# Tuning a helical minibinder against a DUF1858 domain-containing protein

The starting design is a 94-residue minibinder that lays its second and fourth helices against a DUF1858 domain-containing protein. All structures and outcomes here are computed, so better and worse describe predicted interfaces, with no affinity measured.

Target sequence: MKITKDMTLGEVMEKYPETVYVFMKHGLRCFGCFIAMMETIEQGAKAHGIDLESLLKELNEVVEGKK

Starting binder: SEEGEEVDEEEVEEVEEILEEVKEEMEKGEISEEVILKLAKIAAKAMLFAMKNPKLAKRVIKRIKKLIKKYDNEELDLIAEFLDDIEKEIDAAS

On binder helix 2, I36, L37 and A40 gather around target Y21, while K41 and A44 cover target P17. Farther along, M47, L48, A50 and M51 meet a patch that includes target M13, F34 and M37. On helix 4, F82 sits against target V20, M24, F31 and G32, E81 pairs with target R29, and E89 lies along target G32, C33 and F34.

Each round modifies the best design so far, called the reference. Changes are always in the binder, and target residues are marked as such.

## Round 1: I36M+E89N

With I36M+E89N, the design is predicted to bind better. M36 rests on target Y21 as isoleucine did, while N89 exchanges the glutamate's packing for a hydrogen bond to the backbone of target G32. Elsewhere, E75 gains a hydrogen bond to target Y21, A40 reaches target V20, and I79 meets target M24.

A neutral amide is a plausible partner for exposed loop backbone, though neither change is tested alone. Both enter the reference.

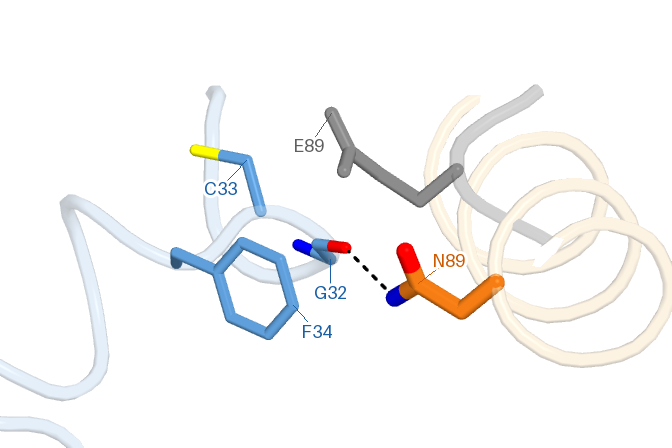
E89N beside target G32, C33 and F34, with the old side chain gray, the new one orange and target residues blue. Throughout, dashed lines are the polar contacts of just the one model drawn; the description keeps to bonds found in a majority of the models.

## Round 2: M36D+L37M+L78F+N89E

M36D+L37M+L78F+N89E underperforms in silico and is dropped. Restoring glutamate at 89 moves the backbone hydrogen bond from target G32 to target F34. D36 puts a charge against target Y21, which loses its hydrogen bond to E75, and binder position 37 lets go of target E18. F78 adds contact with target R29, but that may not make up for the disturbance around the tyrosine.

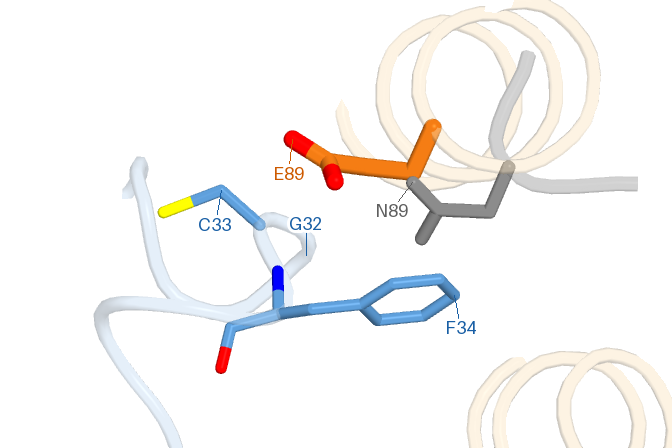
N89E next to target G32, C33 and F34.

## Round 3: L37D+A40T

The pair L37D+A40T is predicted to bind far worse, and the reference stands. L37 had covered target E18 and Y21, and A40 target V20 and Y21. The variant cannot be placed reliably, so its contacts are unknown. Aspartate might repel target E18, and branched threonine might crowd the space alanine occupied.

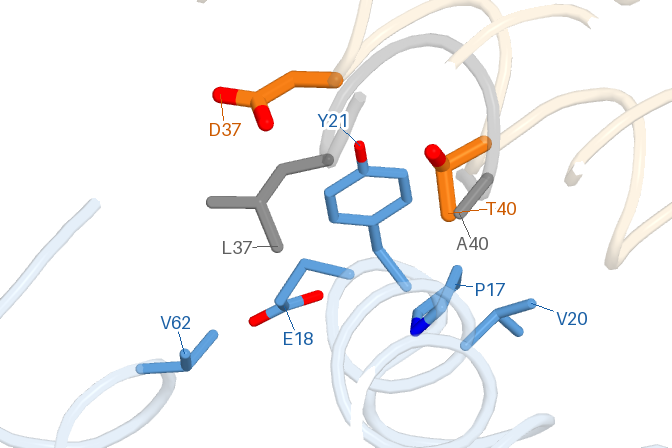
A40T and L37D with target P17, E18, V20, Y21 and V62.

## Round 4: D85N

D85N leaves predicted binding about the same and is not adopted in this round. Aspartate rests against target G32, whereas asparagine only grazes target R29, C30 and G32, and E81 gains packing with target R29. The negative charge at 85 appears dispensable.

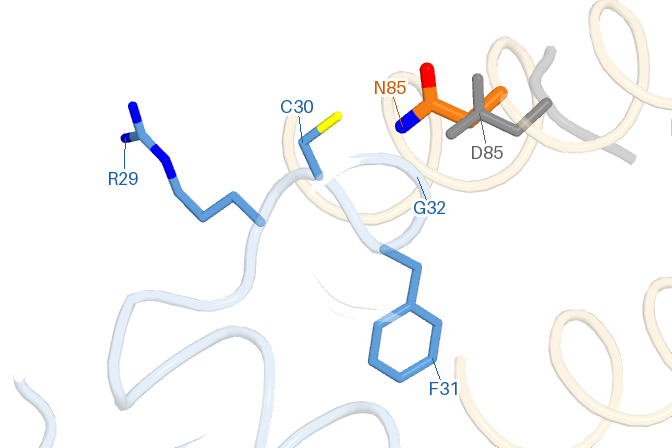
D85N by the target loop from R29 to G32.

## Round 5: E81M

In silico, E81M performs on a par with the reference, so E81 stays. Methionine lies against target R29, which the glutamate only skims in this reference. The added packing brings no evident benefit.

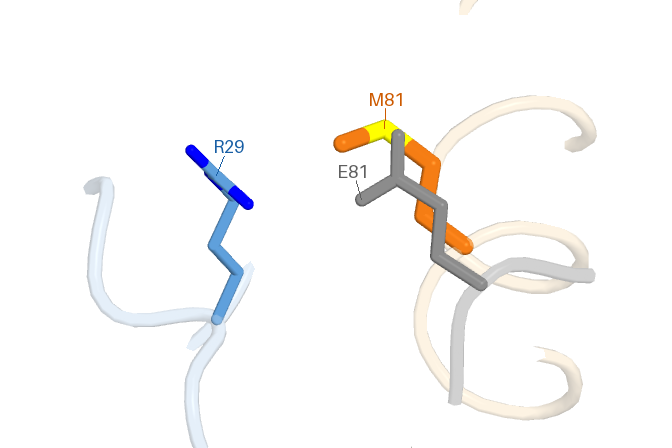
E81M alongside target R29.

## Round 6: A40H+E75R+L78N+F82L

A40H+E75R+L78N+F82L is predicted to bind far more weakly and is discarded. No trustworthy pose emerges. In the reference, A40 and E75 engage target Y21, L78 touches target M24, and F82 spans the hydrophobic patch around target V20 and F31. Crowding at 40 and loss of the aromatic ring at 82 are both reasonable suspects.

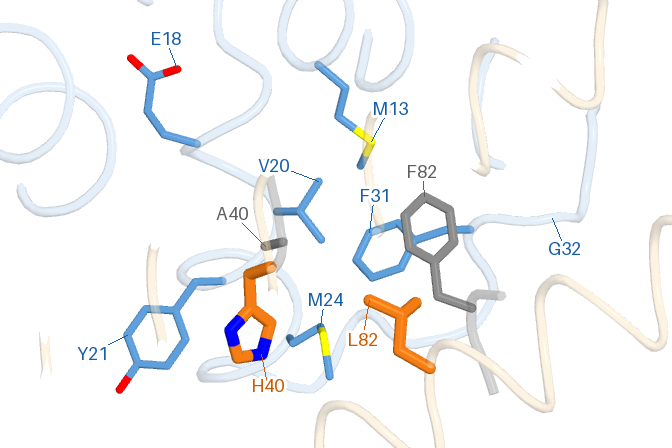
F82L and A40H among target M13, V20, Y21, M24 and F31.

## Round 7: A40G+M47F+K58R+D85N

The variant A40G+M47F+K58R+D85N is predicted to bind more tightly and becomes the reference. G40 only brushes the target helix where alanine packed. F47 keeps the methionine's partners, target M13, G32 and M37, and F82 now reaches target M13 too. N85 sits on target G32, while R58 on helix 3 makes no lasting contact.

Less bulk at 40 and a rigid ring at 47 may let the helices settle more snugly. D85N was neutral alone, but the other contributions cannot be separated.

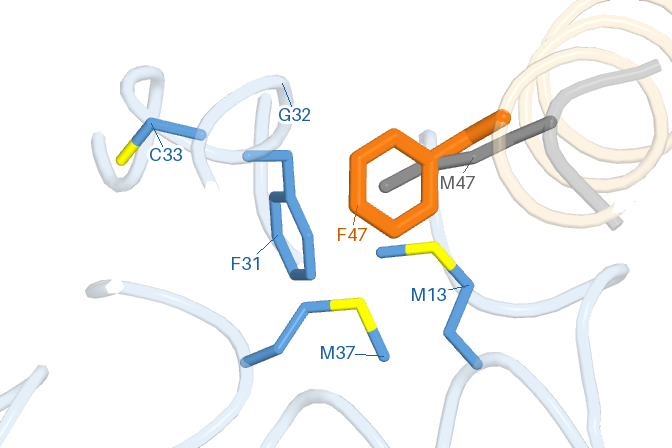
M47F amid target M13, F31, G32, C33 and M37.

## Round 8: E34K+A44G+K66R+I86T

Predicted binding holds roughly level with E34K+A44G+K66R+I86T, and none is kept. Binder positions 34 and 66 have no steady partner on the target, and 86 only grazes target G32 either way. G44 loosens the alanine's packing against target M13, P17 and V20. New contacts, including L48 with target M13 and L78 with target Y21 and K25, may compensate.

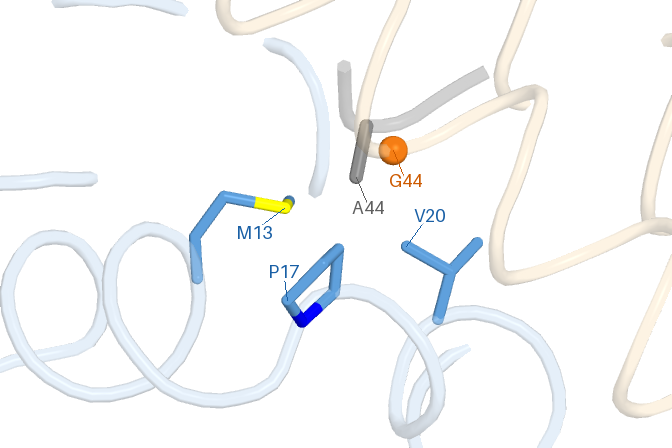
A44G facing target M13, P17 and V20.

## Round 9: P54F

P54F makes no appreciable difference in silico, so proline remains. Neither side chain at this helix 3 position engages the target steadily, which probably leaves the new ring with nothing to contribute.

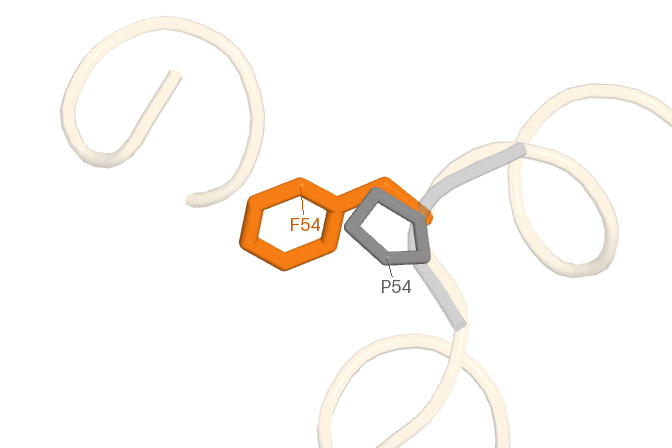
P54F, with no target residue near enough to draw.

## Round 10: E33F+G40L+L48V+N85H

E33F+G40L+L48V+N85H underperforms by a wide margin in silico and is set aside. Its placement is too uncertain to read contacts from. Phenylalanine cannot form the salt bridges that E33 made with target K25 and K67, and leucine at 40 adds bulk close to the target helix. Either could matter, as could disturbing L48 on target E14 or N85 on target G32.

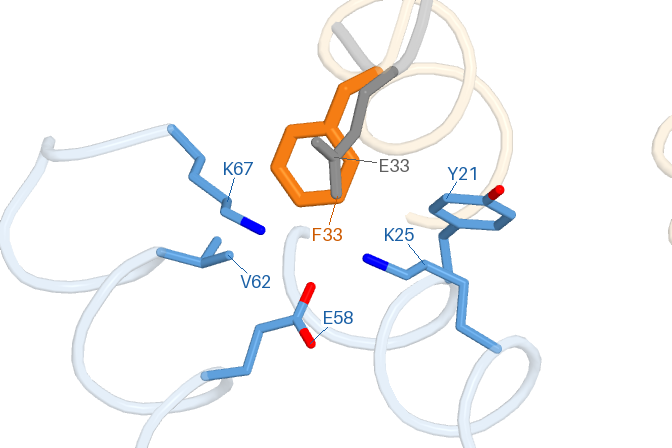
E33F, with the variant laid onto the earlier design's pose, near target Y21, K25, E58, V62 and K67.

## Round 11: E75D

The E75D variant is predicted to bind about as well as the reference, which keeps E75. Aspartate preserves both the hydrogen bond and the packing with target Y21, suggesting that either length of carboxylate side chain will serve.

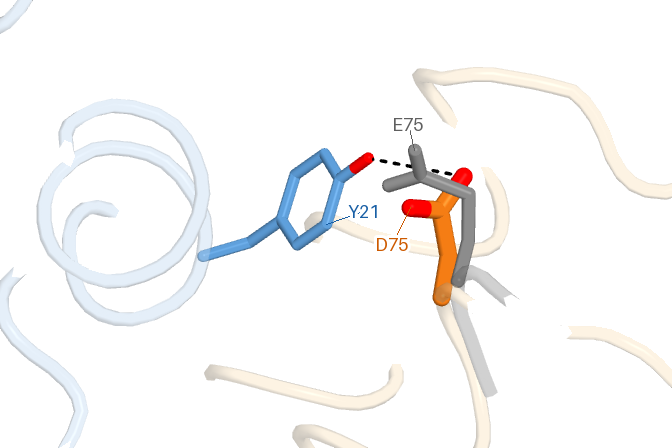
E75D next to target Y21.

## Round 12: F47W

F47W comes out about even in silico and is not carried forward. Tryptophan retains target M13 and M37 and trades target G32 for G10, while A44 loses target M13 and V20. The site seems to accommodate a larger ring at some cost to neighbouring packing.

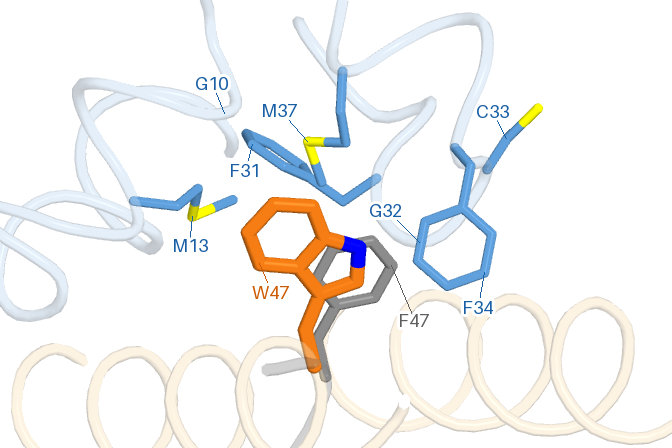
F47W with target G10, M13, G32, F34 and M37.

## Round 13: A44Y+I86T

With A44Y+I86T, the design is predicted to bind more weakly, and the reference is retained. Tyrosine keeps the alanine's partners and adds target E14 and M37. However, K41 loses target E18, F47 loses target M13, and L48 loses target E14.

T86 still only grazes target G32 and was part of the neutral set in round 8, so tyrosine is the likelier cause. A large residue can gain contacts of its own while wedging its neighbours away.

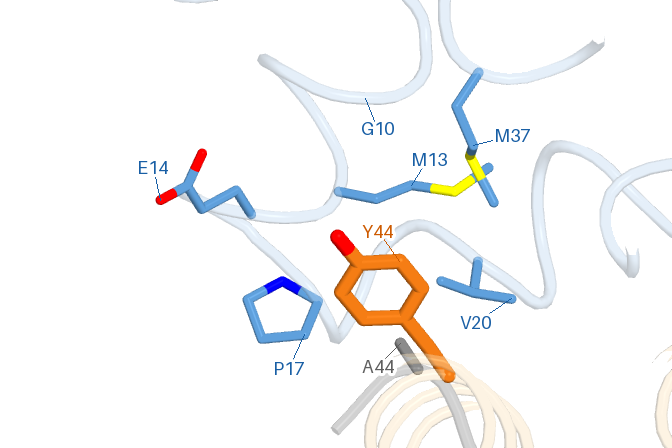
A44Y against target M13, E14, P17, V20 and M37.

## Round 14: A44L+F47Y+E75R+E81H

The combination A44L+F47Y+E75R+E81H is predicted to bind much worse and is rejected. L44 holds the alanine's contacts and H81 stays marginal, but Y47 is left just brushing target M37. R75 has no hydrogen bond to target Y21, and F82 loses target M13 and V20. Extra bulk at 44 or a hydroxyl at 47 could be disrupting the hydrophobic centre.

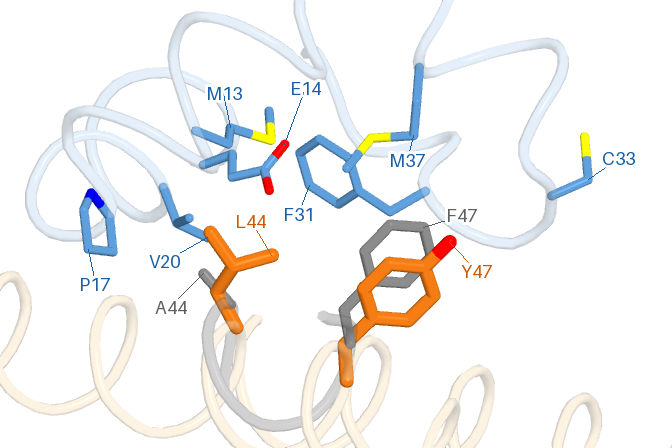
A44L and F47Y near target M13, P17, V20, F31 and M37.

## Round 15: L78D

L78D neither outperforms nor underperforms in silico, so leucine stays. Aspartate maintains contact with target M24 and R29 and adds a salt bridge to that arginine, while A44 loses target V20. The cost of taking water away from the charges may cancel what the pair gains.

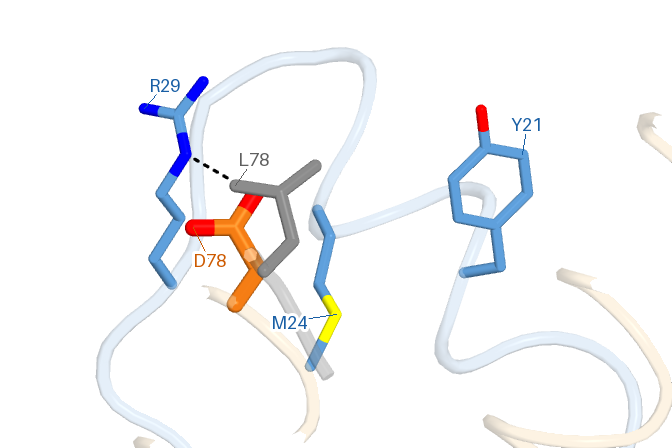
L78D beside target Y21, M24 and R29.

## Round 16: E2P

E2P outperforms the reference in silico and is carried forward. Position 2 lies in the binder's N-terminal loop, where neither residue has a steady contact with the target. The contacts do not explain this gain.

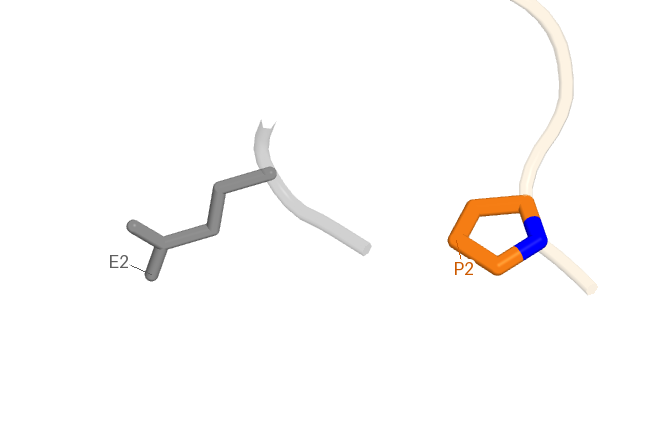
E2P, with the old binder laid onto the new pose and no target residue close enough to show.

## Round 17: G40Y

On its own, G40Y is predicted to bind worse, so glycine stays. Tyrosine presses against target V20, Y21 and M24, where glycine made at most glancing contact. Meanwhile A44 loses target V20, and both L78 and I79 lose target M24. The ring appears to displace packing from both helices, the most direct evidence that position 40 favors a small residue.

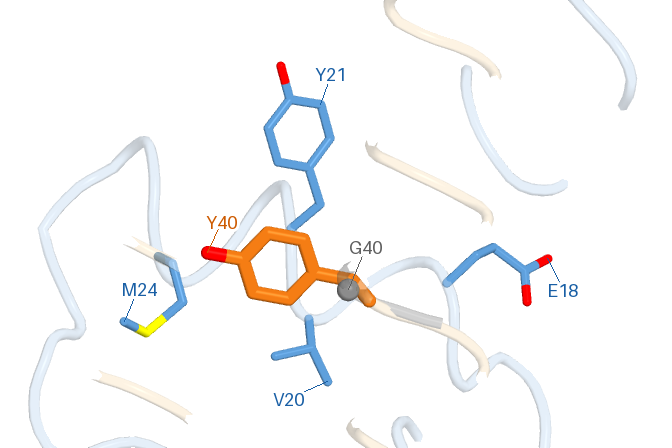
G40Y opposite target E18, V20, Y21 and M24.

## Round 18: F47W+E75F+F82Y+N85F

F47W+E75F+F82Y+N85F is predicted to bind far more weakly and is not kept. F85 spreads over target F31, G32, F34 and M37, while W47 loses steady contact altogether. Y82 retains only target V20 and F31, and F75 cannot hydrogen-bond to target Y21. Since F47W was tolerated alone, F85 may be competing with it for the same surface.

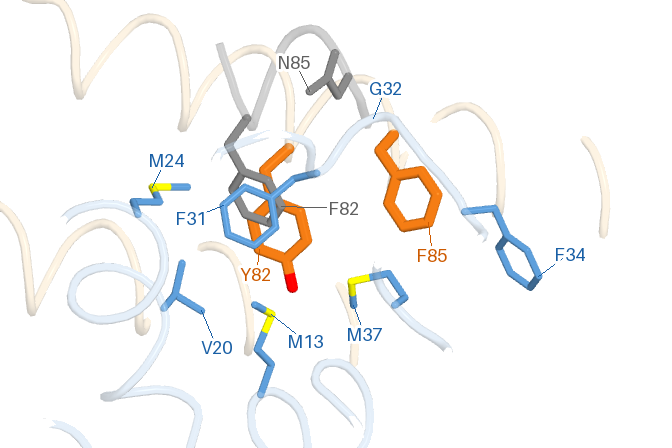
F82Y and N85F with target M13, V20, M24, F31, G32, F34 and M37.

## Round 19: E33N+I79T+F82Y+N85E

Against the reference, E33N+I79T+F82Y+N85E underperforms in silico and is dropped. N33 replaces the salt bridge to target K25 with a hydrogen bond, T79 scarcely reaches target M24, and Y82 loses target M13 and M24. E85 touches target C30 and G32, while the reference's salt bridge between E81 and target R29 disappears. Both variants containing Y82 shed contact with these methionines, hinting that a hydroxyl suits the patch poorly.

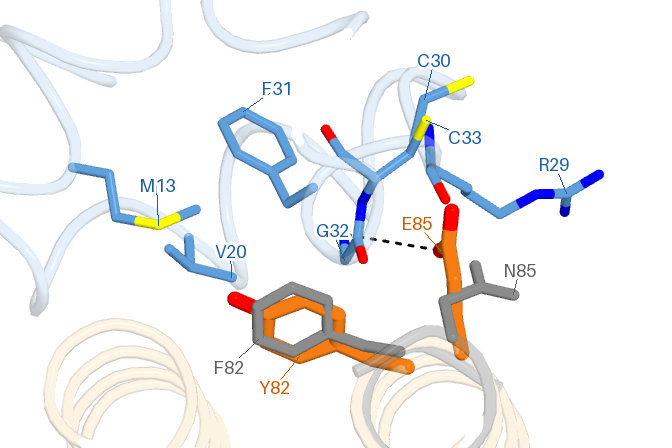
F82Y and N85E near target M13, V20 and the loop from R29 to C33.

## The resulting design

The best design is the one from round 16, carrying E2P+I36M+A40G+M47F+K58R+D85N+E89N. It is predicted to bind far better than the start, and its interface is modelled with confidence.

Final binder: SPEGEEVDEEEVEEVEEILEEVKEEMEKGEISEEVMLKLGKIAAKAFLFAMKNPKLARRVIKRIKKLIKKYDNEELDLIAEFLDNIEKNIDAAS

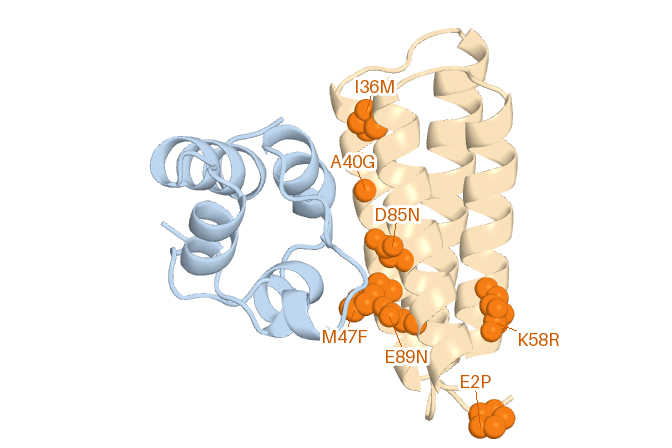
The whole final complex, with the target pale blue, the binder pale orange and side chains that differ from the start as orange spheres.

## What this target wants from a binder

The predictions favor a hydrophobic centre, with F82 covering target M13, V20, M24, F31 and G32, and F47 covering target M13, G32, F34 and M37. Tryptophan is tolerated at 47 as a single change. Where helix 2 passes target P17 and V20, they favor small residues, glycine or alanine, at 40 and 44.

Around target Y21, the favored arrangement is nonpolar packing from M36 and L37 plus a hydrogen bond from glutamate or aspartate at 75. K41 and L48 extend the packing along the target helix, and L78 and I79 cover target M24. At the edges, N89 hydrogen-bonds to the backbone of target G32 and E33 pairs with target K25. Positions 78 and 81 accept some variation, but added contact with target R29 brings no predicted gain.

The clearest thing to avoid is bulk at 40, and probably at 44. Aspartate at 36 or 37, loss of the carboxylate at 33 or 75, replacement of F82 and rings at 85 all appear in designs predicted to bind worse, though only alongside other changes. Judge a new side chain by what happens to its neighbours' contacts as well as its own.